# Fitting a helical minibinder to an aromatic patch

This site asks a binder to cover a tryptophan, a tyrosine and a leucine while accommodating the polar and positively charged groups beside them. Burying nonpolar surface is generally favorable, but a polar group taken out of water needs a new partner.

The target is a DUF1569 domain-containing protein from Flavobacterium: MKELNDILQQIENAIPYWEKQNTTISQATVGWQLDHSLLVINGIITQLAQSNPNHYQWRPNWKRTYIQLRNSIPRGKAKAPKQVRPVDNTSIEDFQNKLASAKNNMALLEKLDKNSYFTHPYFGDLNLKATIWFLKLHTRHHLKIVNNIINKG

The starting design is a 76-residue minibinder: SEWLMREMENVMEILRRMKAKYGRKGRDKGEVEAAMRELAALMEQLRTGAISLPRAELTFWALLQKLLIIKKKADQ

Predicted structure:
């Protein structure tokens, strides 16, 4: 939980740079990266909260285990689903509202059953612990891109 | 199966980097070298058709579980 809060702080610190872009690093702006990250955080925690923990099914999954071993998401592997693709944010207020929702949703994680889950298209069912791992991994991936744009742009 | 083979090759590269890191730190490389031999054998079995795709996937998963443990020891 501490690491997730640090990640949300890094998102907040990057919001002022939301219009910044460097197409040699990414075709997407800083704002796109931040909005996508917040959509994933908020959407996945909502799915966890709505799941029936009795329906969680763990299965061996080499794709998830490989990503755990790599400890990073490869660039350009797959397109984000449309549900987590940003619609254009047009103000700093839009980002701050999504961030406030993410902070509230992070607090909700502490109250969820350990077998609350969401179903990832490549990794299968991820329970609470696995979902926290995925949120950290996924958000760090996008923040690395953000930091590269800000520092090299 | 091409996707599985390609990811097995990526894991072999991870193992090569771990072996080099252990060498630089004077650590015993035996577990890493054993894992490399297991992976190479699995890749050959998959290439020749000596193992079914579902069994190869499960065997690869089991190998990856061992590698997570080895990596955690290396990071301490």
């Amino acid at each position: 939980m501490k690491e997730l809060n640090d990640i949300l702080q890094q998102i907040e610190n990057a919001i002022p740079y939301w219009e910044k872009q460097n197409t040699t690093i990414s075709q997407a702006t800083v704002g796109w990266q931040l909005d996508h990250s917040l959509l994933v955080i908020n959407g996945i925690i909502t799915q966890l909260a709505q799941s029936n923990p009795n329906h969680y099914q763990w299965r061996p999954n080499w794709k998830r285990t490989y990503i755990q071993l790599r400890n990073s998401i490869p660039r350009g592997k797959a397109k984000a689903p449309k549900q987590v693709r940003p619609v254009d944010n047009t103000s700093i207020e839009d980002f701050q509202n999504k961030l406030a929702s993410a902070k509230n949703n992070m607090a909700l994680l502490e109250k969820l059953d350990k077998n609350s889950y969401f179903t990832h298209p490549y990794f299968g069912d991820l329970n609470l612990k696995a979902t926290i791992w995925f949120l950290k991994l996924h958000t760090r991936h996008h923040l690395k891109i953000v930091n590269n744009i800000i520092n090299k742009g | 199966s091409e996707w599985l083979m390609r990811e097995m090759e990526n894991v072999m590269e991870i193992l090569r980097r771990m072996k080099a890191k252990y060498g630089r730190k004077g650590r015993d490389k035996g577990e890493v070298e054993a894992a490399m031999r297991e992976l190479a054998a699995l890749m050959e079995q998959l290439r020749t058709g000596a193992i079914s795709l579902p069994r190869a996937e499960l065997t690869f998963w089991a190998l990856l579980q061992k590698l997570l443990i080895i990596k955690k020891k290396a990071d301490q």

Binder helices 1 and 3 meet target loop residues W58, P60 and N61 and a helical stretch from W62 to L69. All structures and outcomes here are computed predictions, not measurements, and real binding may differ.

## Round 1: L68M

Binder L68, on helix 3, rests against target T65, Q68 and L69. With methionine, predicted affinity falls sharply, so leucine stays. The model cannot place the variant reliably; perhaps the longer, more flexible chain fits poorly here.

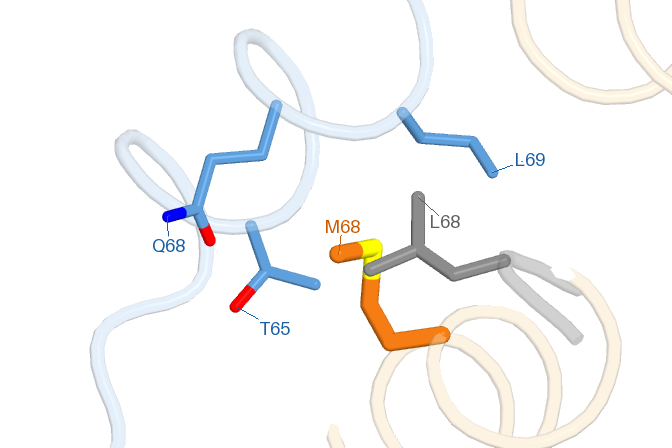
L68M is shown with the old side chain gray, the new one orange and target T65, Q68 and L69 blue. The close-ups each come from a single predicted structure, whose polar contacts are dashed; the text follows the consensus of the predictions, so the two can differ.

## Round 2: R6H + E57L

Binder R6, on helix 1, has no consistent target contact, while E57, on helix 3, touches and hydrogen-bonds to target W62. The variant is far less likely to bind, by the model, and is dropped. No dependable complex emerges. Leucine's side chain cannot hydrogen-bond, a plausible cause, although neither substitution is tested alone.

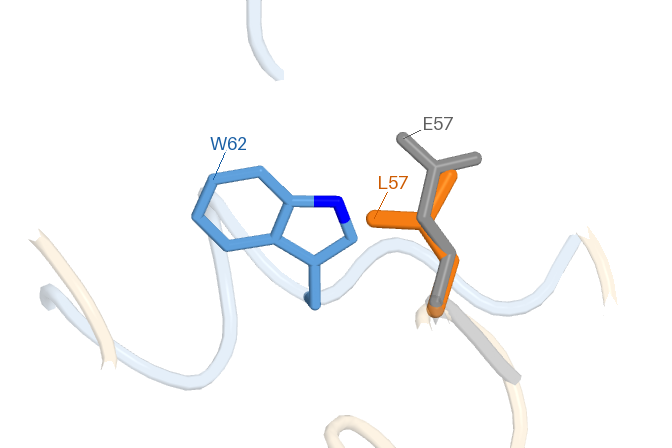
E57L is shown by target W62, with the variant overlaid on the earlier design's pose.

## Round 3: N10D

Binder N10, on helix 1, lies against target Y66. Predicted affinity is essentially unchanged, and asparagine stays. Aspartate keeps the contact, adding a hydrogen bond to Y66 and a salt bridge to target R70. The cost of stripping water from the charges may offset these gains.

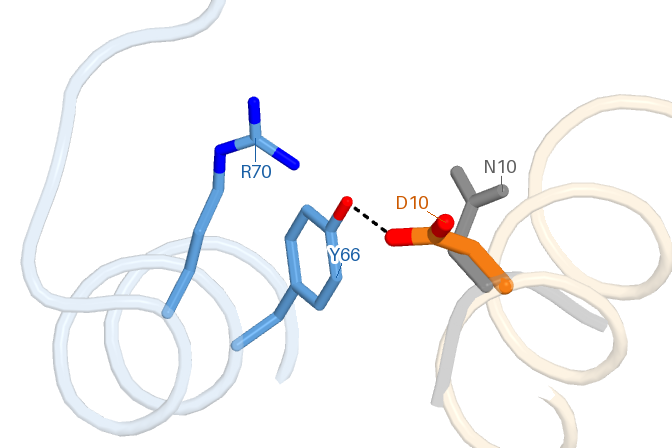
N10D is shown with target Y66 and R70.

## Round 4: E57R + L64Y

Binder E57 hydrogen-bonds to target W62, and L64, also on helix 3, nestles among target W62, T65 and Y66. Predicted affinity decreases greatly, and neither substitution is kept. The binder's placement becomes uncertain. Charge reversal at 57, crowding by a ring at 64, or both could be responsible.

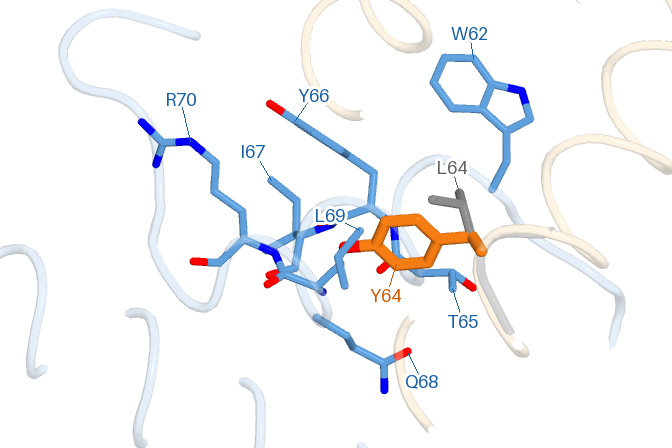
L64Y, overlaid on the earlier design's pose, is shown with target W62 and T65 through R70.

## Round 5: Q65R

Binder Q65, on helix 3, hydrogen-bonds to target T65. Predicted affinity rises with arginine, making this the best design so far. R65 leans on the threonine without that bond, and binder W61 now presses against it too. Better packing may outweigh the lost polar interaction.

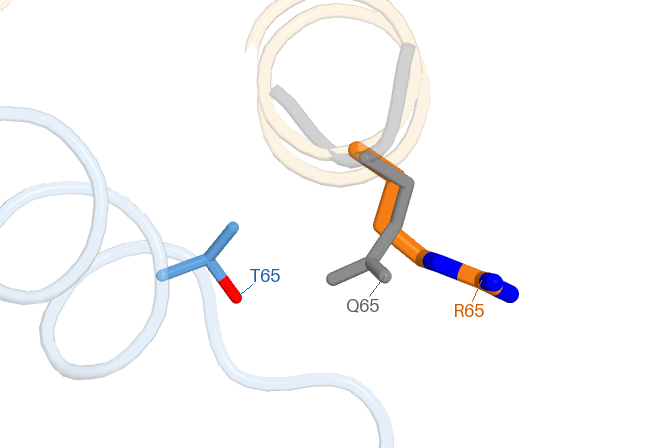
Q65R is shown beside target T65.

## Round 6: L68Y

Tyrosine replaces binder L68, which contacts target T65, Q68 and L69. By the model, the variant is much less likely to bind, and leucine remains. No convincing bound arrangement appears. Together with L68M, this suggests little tolerance for side chains longer than leucine.

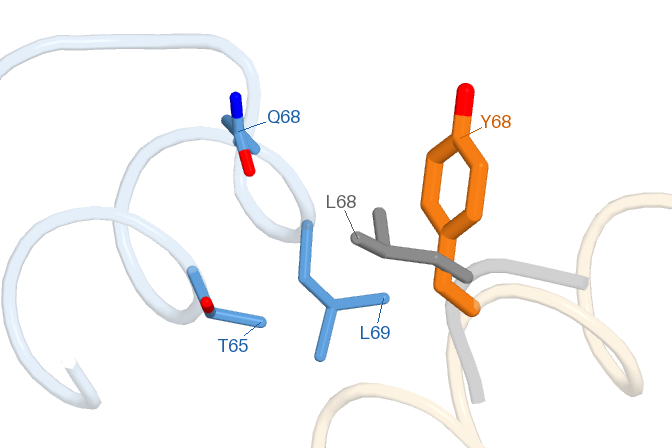
L68Y is shown with target T65, Q68 and L69.

## Round 7: W3E + L68I

Binder W3, on helix 1, touches target W62, K63 and Y122, while binder L68 touches target T65, Q68 and L69. Predicted affinity increases, and both substitutions join Q65R. E3 loses Y122 but still meets W62 and forms a salt bridge with K63; I68 retains Q68 and L69. Either charge pairing or isoleucine's compact shape could help, and their contributions cannot be separated.

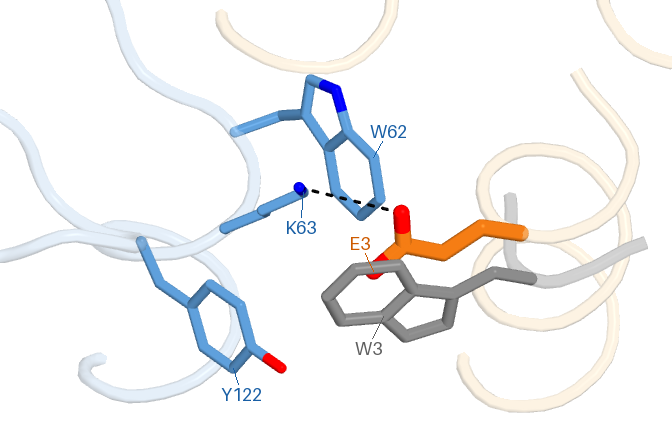
W3E is shown with target W62, K63 and Y122.

## Round 8: L64V

Binder L64 sits among target W62, T65 and Y66. Shortening it to valine makes predicted affinity fall steeply, so leucine is retained. The model finds no reliable complex. Valine is also nonpolar, but probably lacks the reach to span these neighbors.

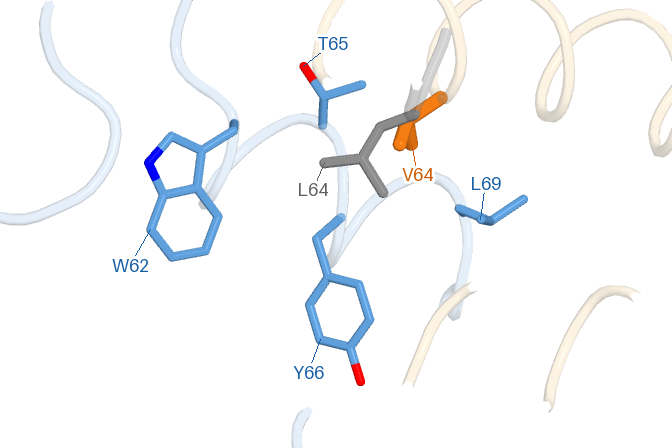
L64V is shown with target W62, T65, Y66 and L69.

## Round 9: E7T

Binder E7, on helix 1, lies against target W62 and Y66. The threonine variant is more likely to bind, by the model, and becomes the best design so far. T7 touches the same rings, which likely accommodate a small neutral side chain more easily than a carboxylate that prefers water.

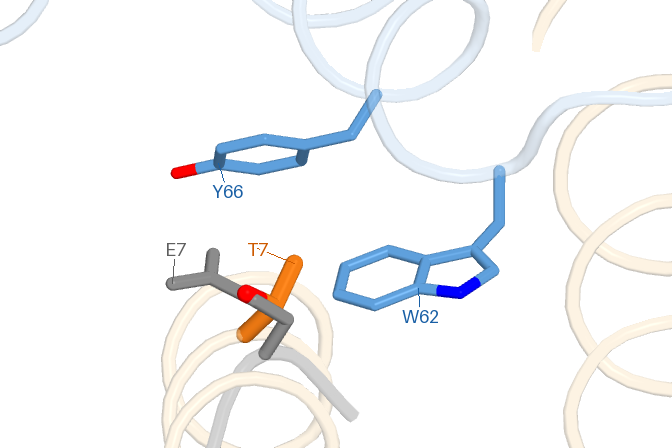
E7T is shown with target W62 and Y66.

## Round 10: L64M + L67K

Binder L64 contacts target W62, T65 and Y66, and L67, a turn along helix 3, contacts target L69. Predicted affinity decreases, and both leucines stay. M64 keeps those partners and reaches L69, as do binder I14 and I69. However, K67 makes no lasting contact, and binder K71 loses a hydrogen bond it had been making to the L69 backbone. These losses may outweigh the added packing, though either substitution could be the cause.

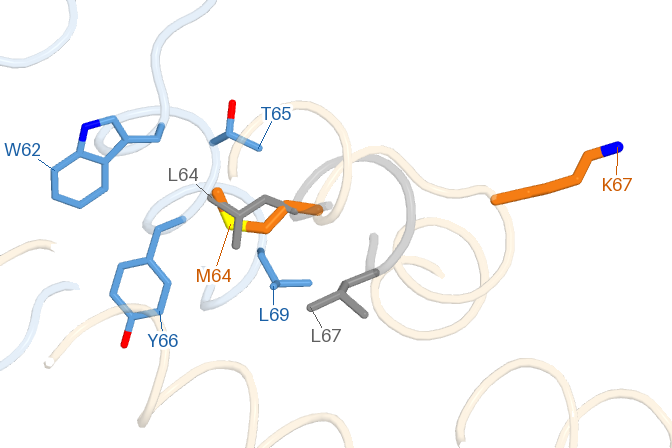
L64M + L67K is shown with target W62, T65, Y66 and L69.

## Round 11: L4E

Binder L4, on helix 1, covers part of target W62. Glutamate brings a large fall in predicted affinity and is discarded. E4 still touches W62, but binder E3 no longer does, and binder K71 loses its bond to the target backbone. A charge against the ring probably unsettles the wider interface.

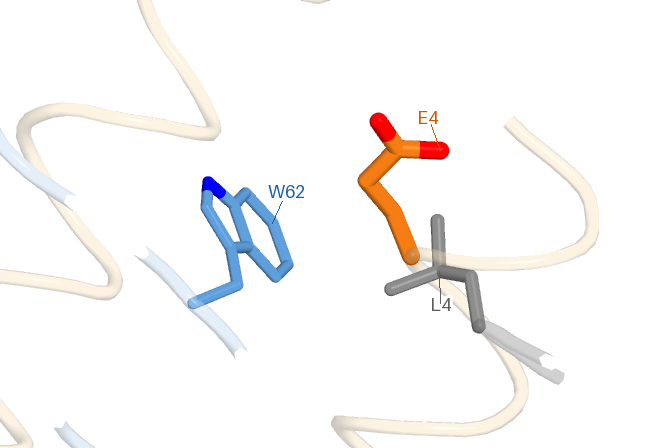
L4E is shown beside target W62.

## Round 12: L58I

Binder L58, on helix 3, meets P60 in the target loop. Predicted affinity holds about level, so leucine stays. Isoleucine touches the same proline, suggesting that branching matters little here.

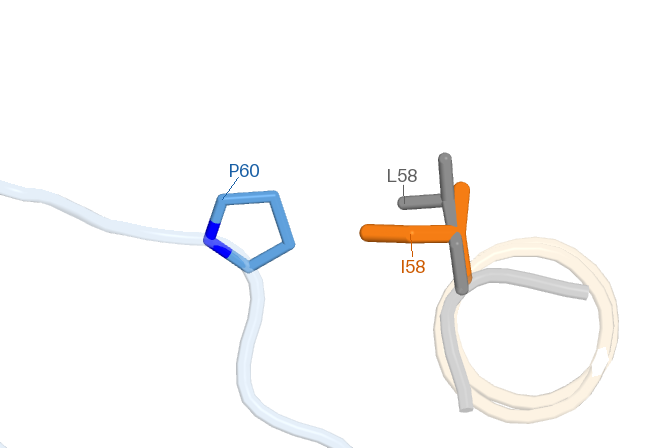
L58I is shown beside target P60.

## Round 13: L64Q + L67K

Binder L64 lies against target W62, T65 and Y66, and binder L67 against target L69. With both made polar, the design is far less likely to bind, by the model, and is set aside. Its bound position is unresolved. Round 10 shares L67K and loses less, suggesting that glutamine's amide suits this largely nonpolar spot less than methionine does.

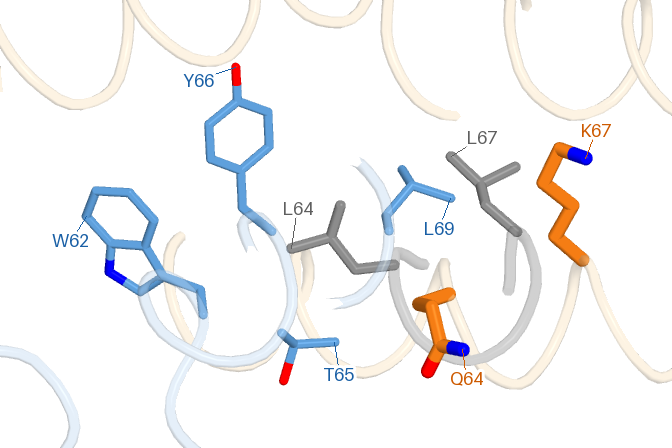
L64Q + L67K, overlaid on the earlier design's pose, is shown with target W62, T65, Y66 and L69.

## Round 14: E3Q

Binder E3 touches target W62 and pairs with the charge of target K63. Glutamine leaves predicted affinity about the same, and E3 remains. Q3 keeps the ring contact and hydrogen-bonds to K63, so a full negative charge seems unnecessary.

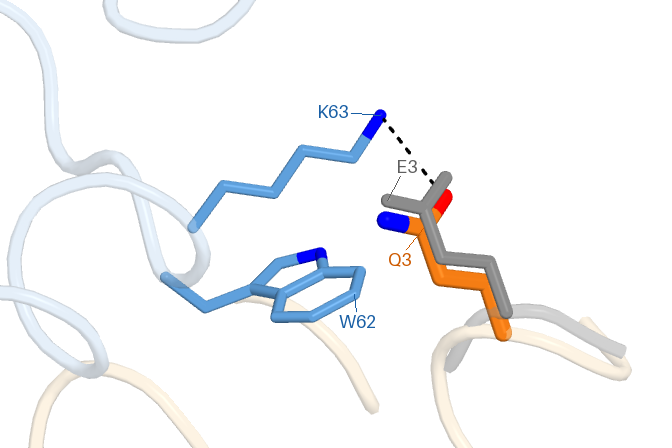
E3Q is shown with target W62 and K63.

## Round 15: N10L

Leucine replaces binder N10 alongside target Y66. Predicted affinity scarcely moves, and asparagine is kept. L10 also rests on Y66. Since amide, acid and hydrocarbon fare alike, this position appears permissive.

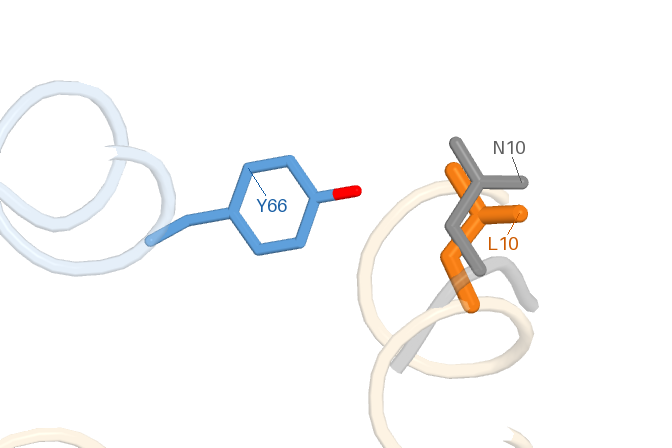
N10L is shown beside target Y66.

## Round 16: L58Y + K71I

On binder helix 3, L58 touches target P60 and K71 hydrogen-bonds to the backbone of target L69. Predicted affinity falls, and the pair is dropped. Y58 still meets P60, whereas I71 only grazes L69. The lost hydrogen bond is a plausible cause, but tyrosine's bulk may contribute.

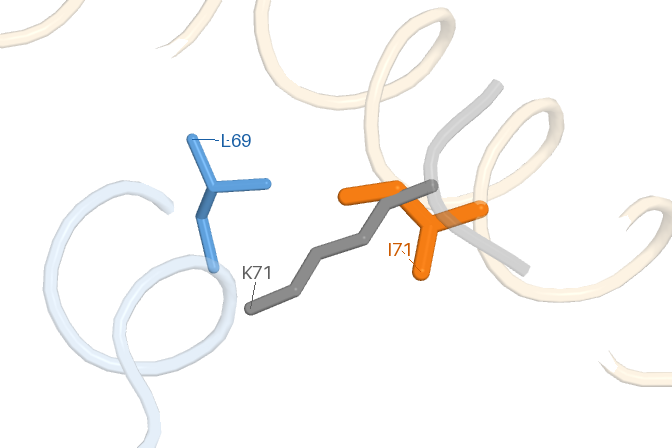
K71I is shown beside target L69.

## Round 17: T7E + E57Q

Binder T7 contacts target W62 and Y66, while binder E57 touches and hydrogen-bonds to W62. Predicted affinity decreases sharply, leaving the best design so far unchanged. Both new residues touch W62, but E7 misses Y66 and Q57 lacks the hydrogen bond. Reversing round 9 probably explains part of the loss, and an amide's weaker ability to accept a hydrogen bond may add to it.

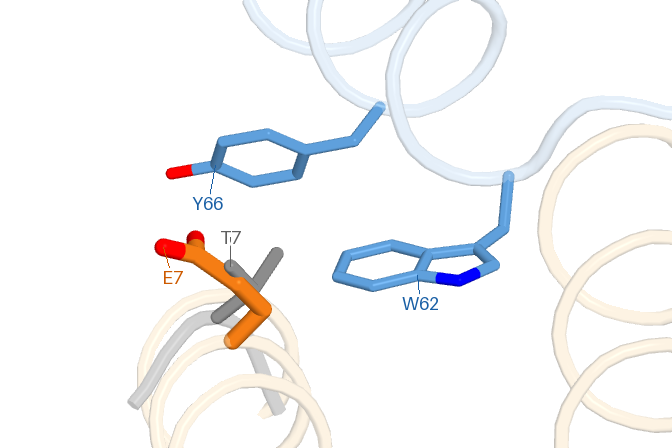
T7E is shown with target W62 and Y66.

## What this target wants from a binder

The best design overall carries W3E + E7T + Q65R + L68I and has much higher predicted affinity than the start: SEELMRTMENVMEILRRMKAKYGRKGRDKGEVEAAMRELAALMEQLRTGAISLPRAELTFWALLRKLIIIKKKADQ

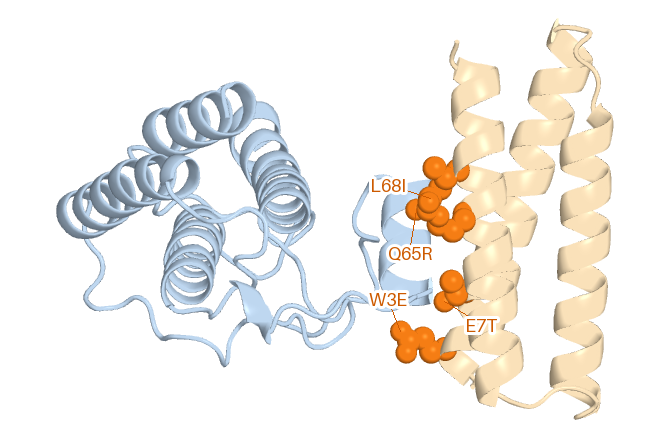
The final complex shows the target in pale blue, the binder in pale orange and the side chains that differ from the start as orange spheres.

The predictions favor surrounding target W62 with nonpolar binder residues L4, F60, W61 and L64, with E57 supplying a hydrogen bond. Binder W61 also reaches the target loop and joins R65 against target T65, while small, neutral T7 spans target W62 and Y66. Around target L69, they favor branched aliphatic residues at binder positions 67 and 68, with K71 bonding to the backbone. Position 3 accepts glutamate or glutamine opposite target K63, position 58 accepts leucine or isoleucine, and position 10 tolerates varied chemistry.

The predictions disfavor glutamate at binder positions 4 and 7, methionine or tyrosine at 68, and valine at 64. Every other variant replacing L64, and every one replacing E57, L67 or K71, also loses predicted affinity, although that evidence comes only from paired substitutions.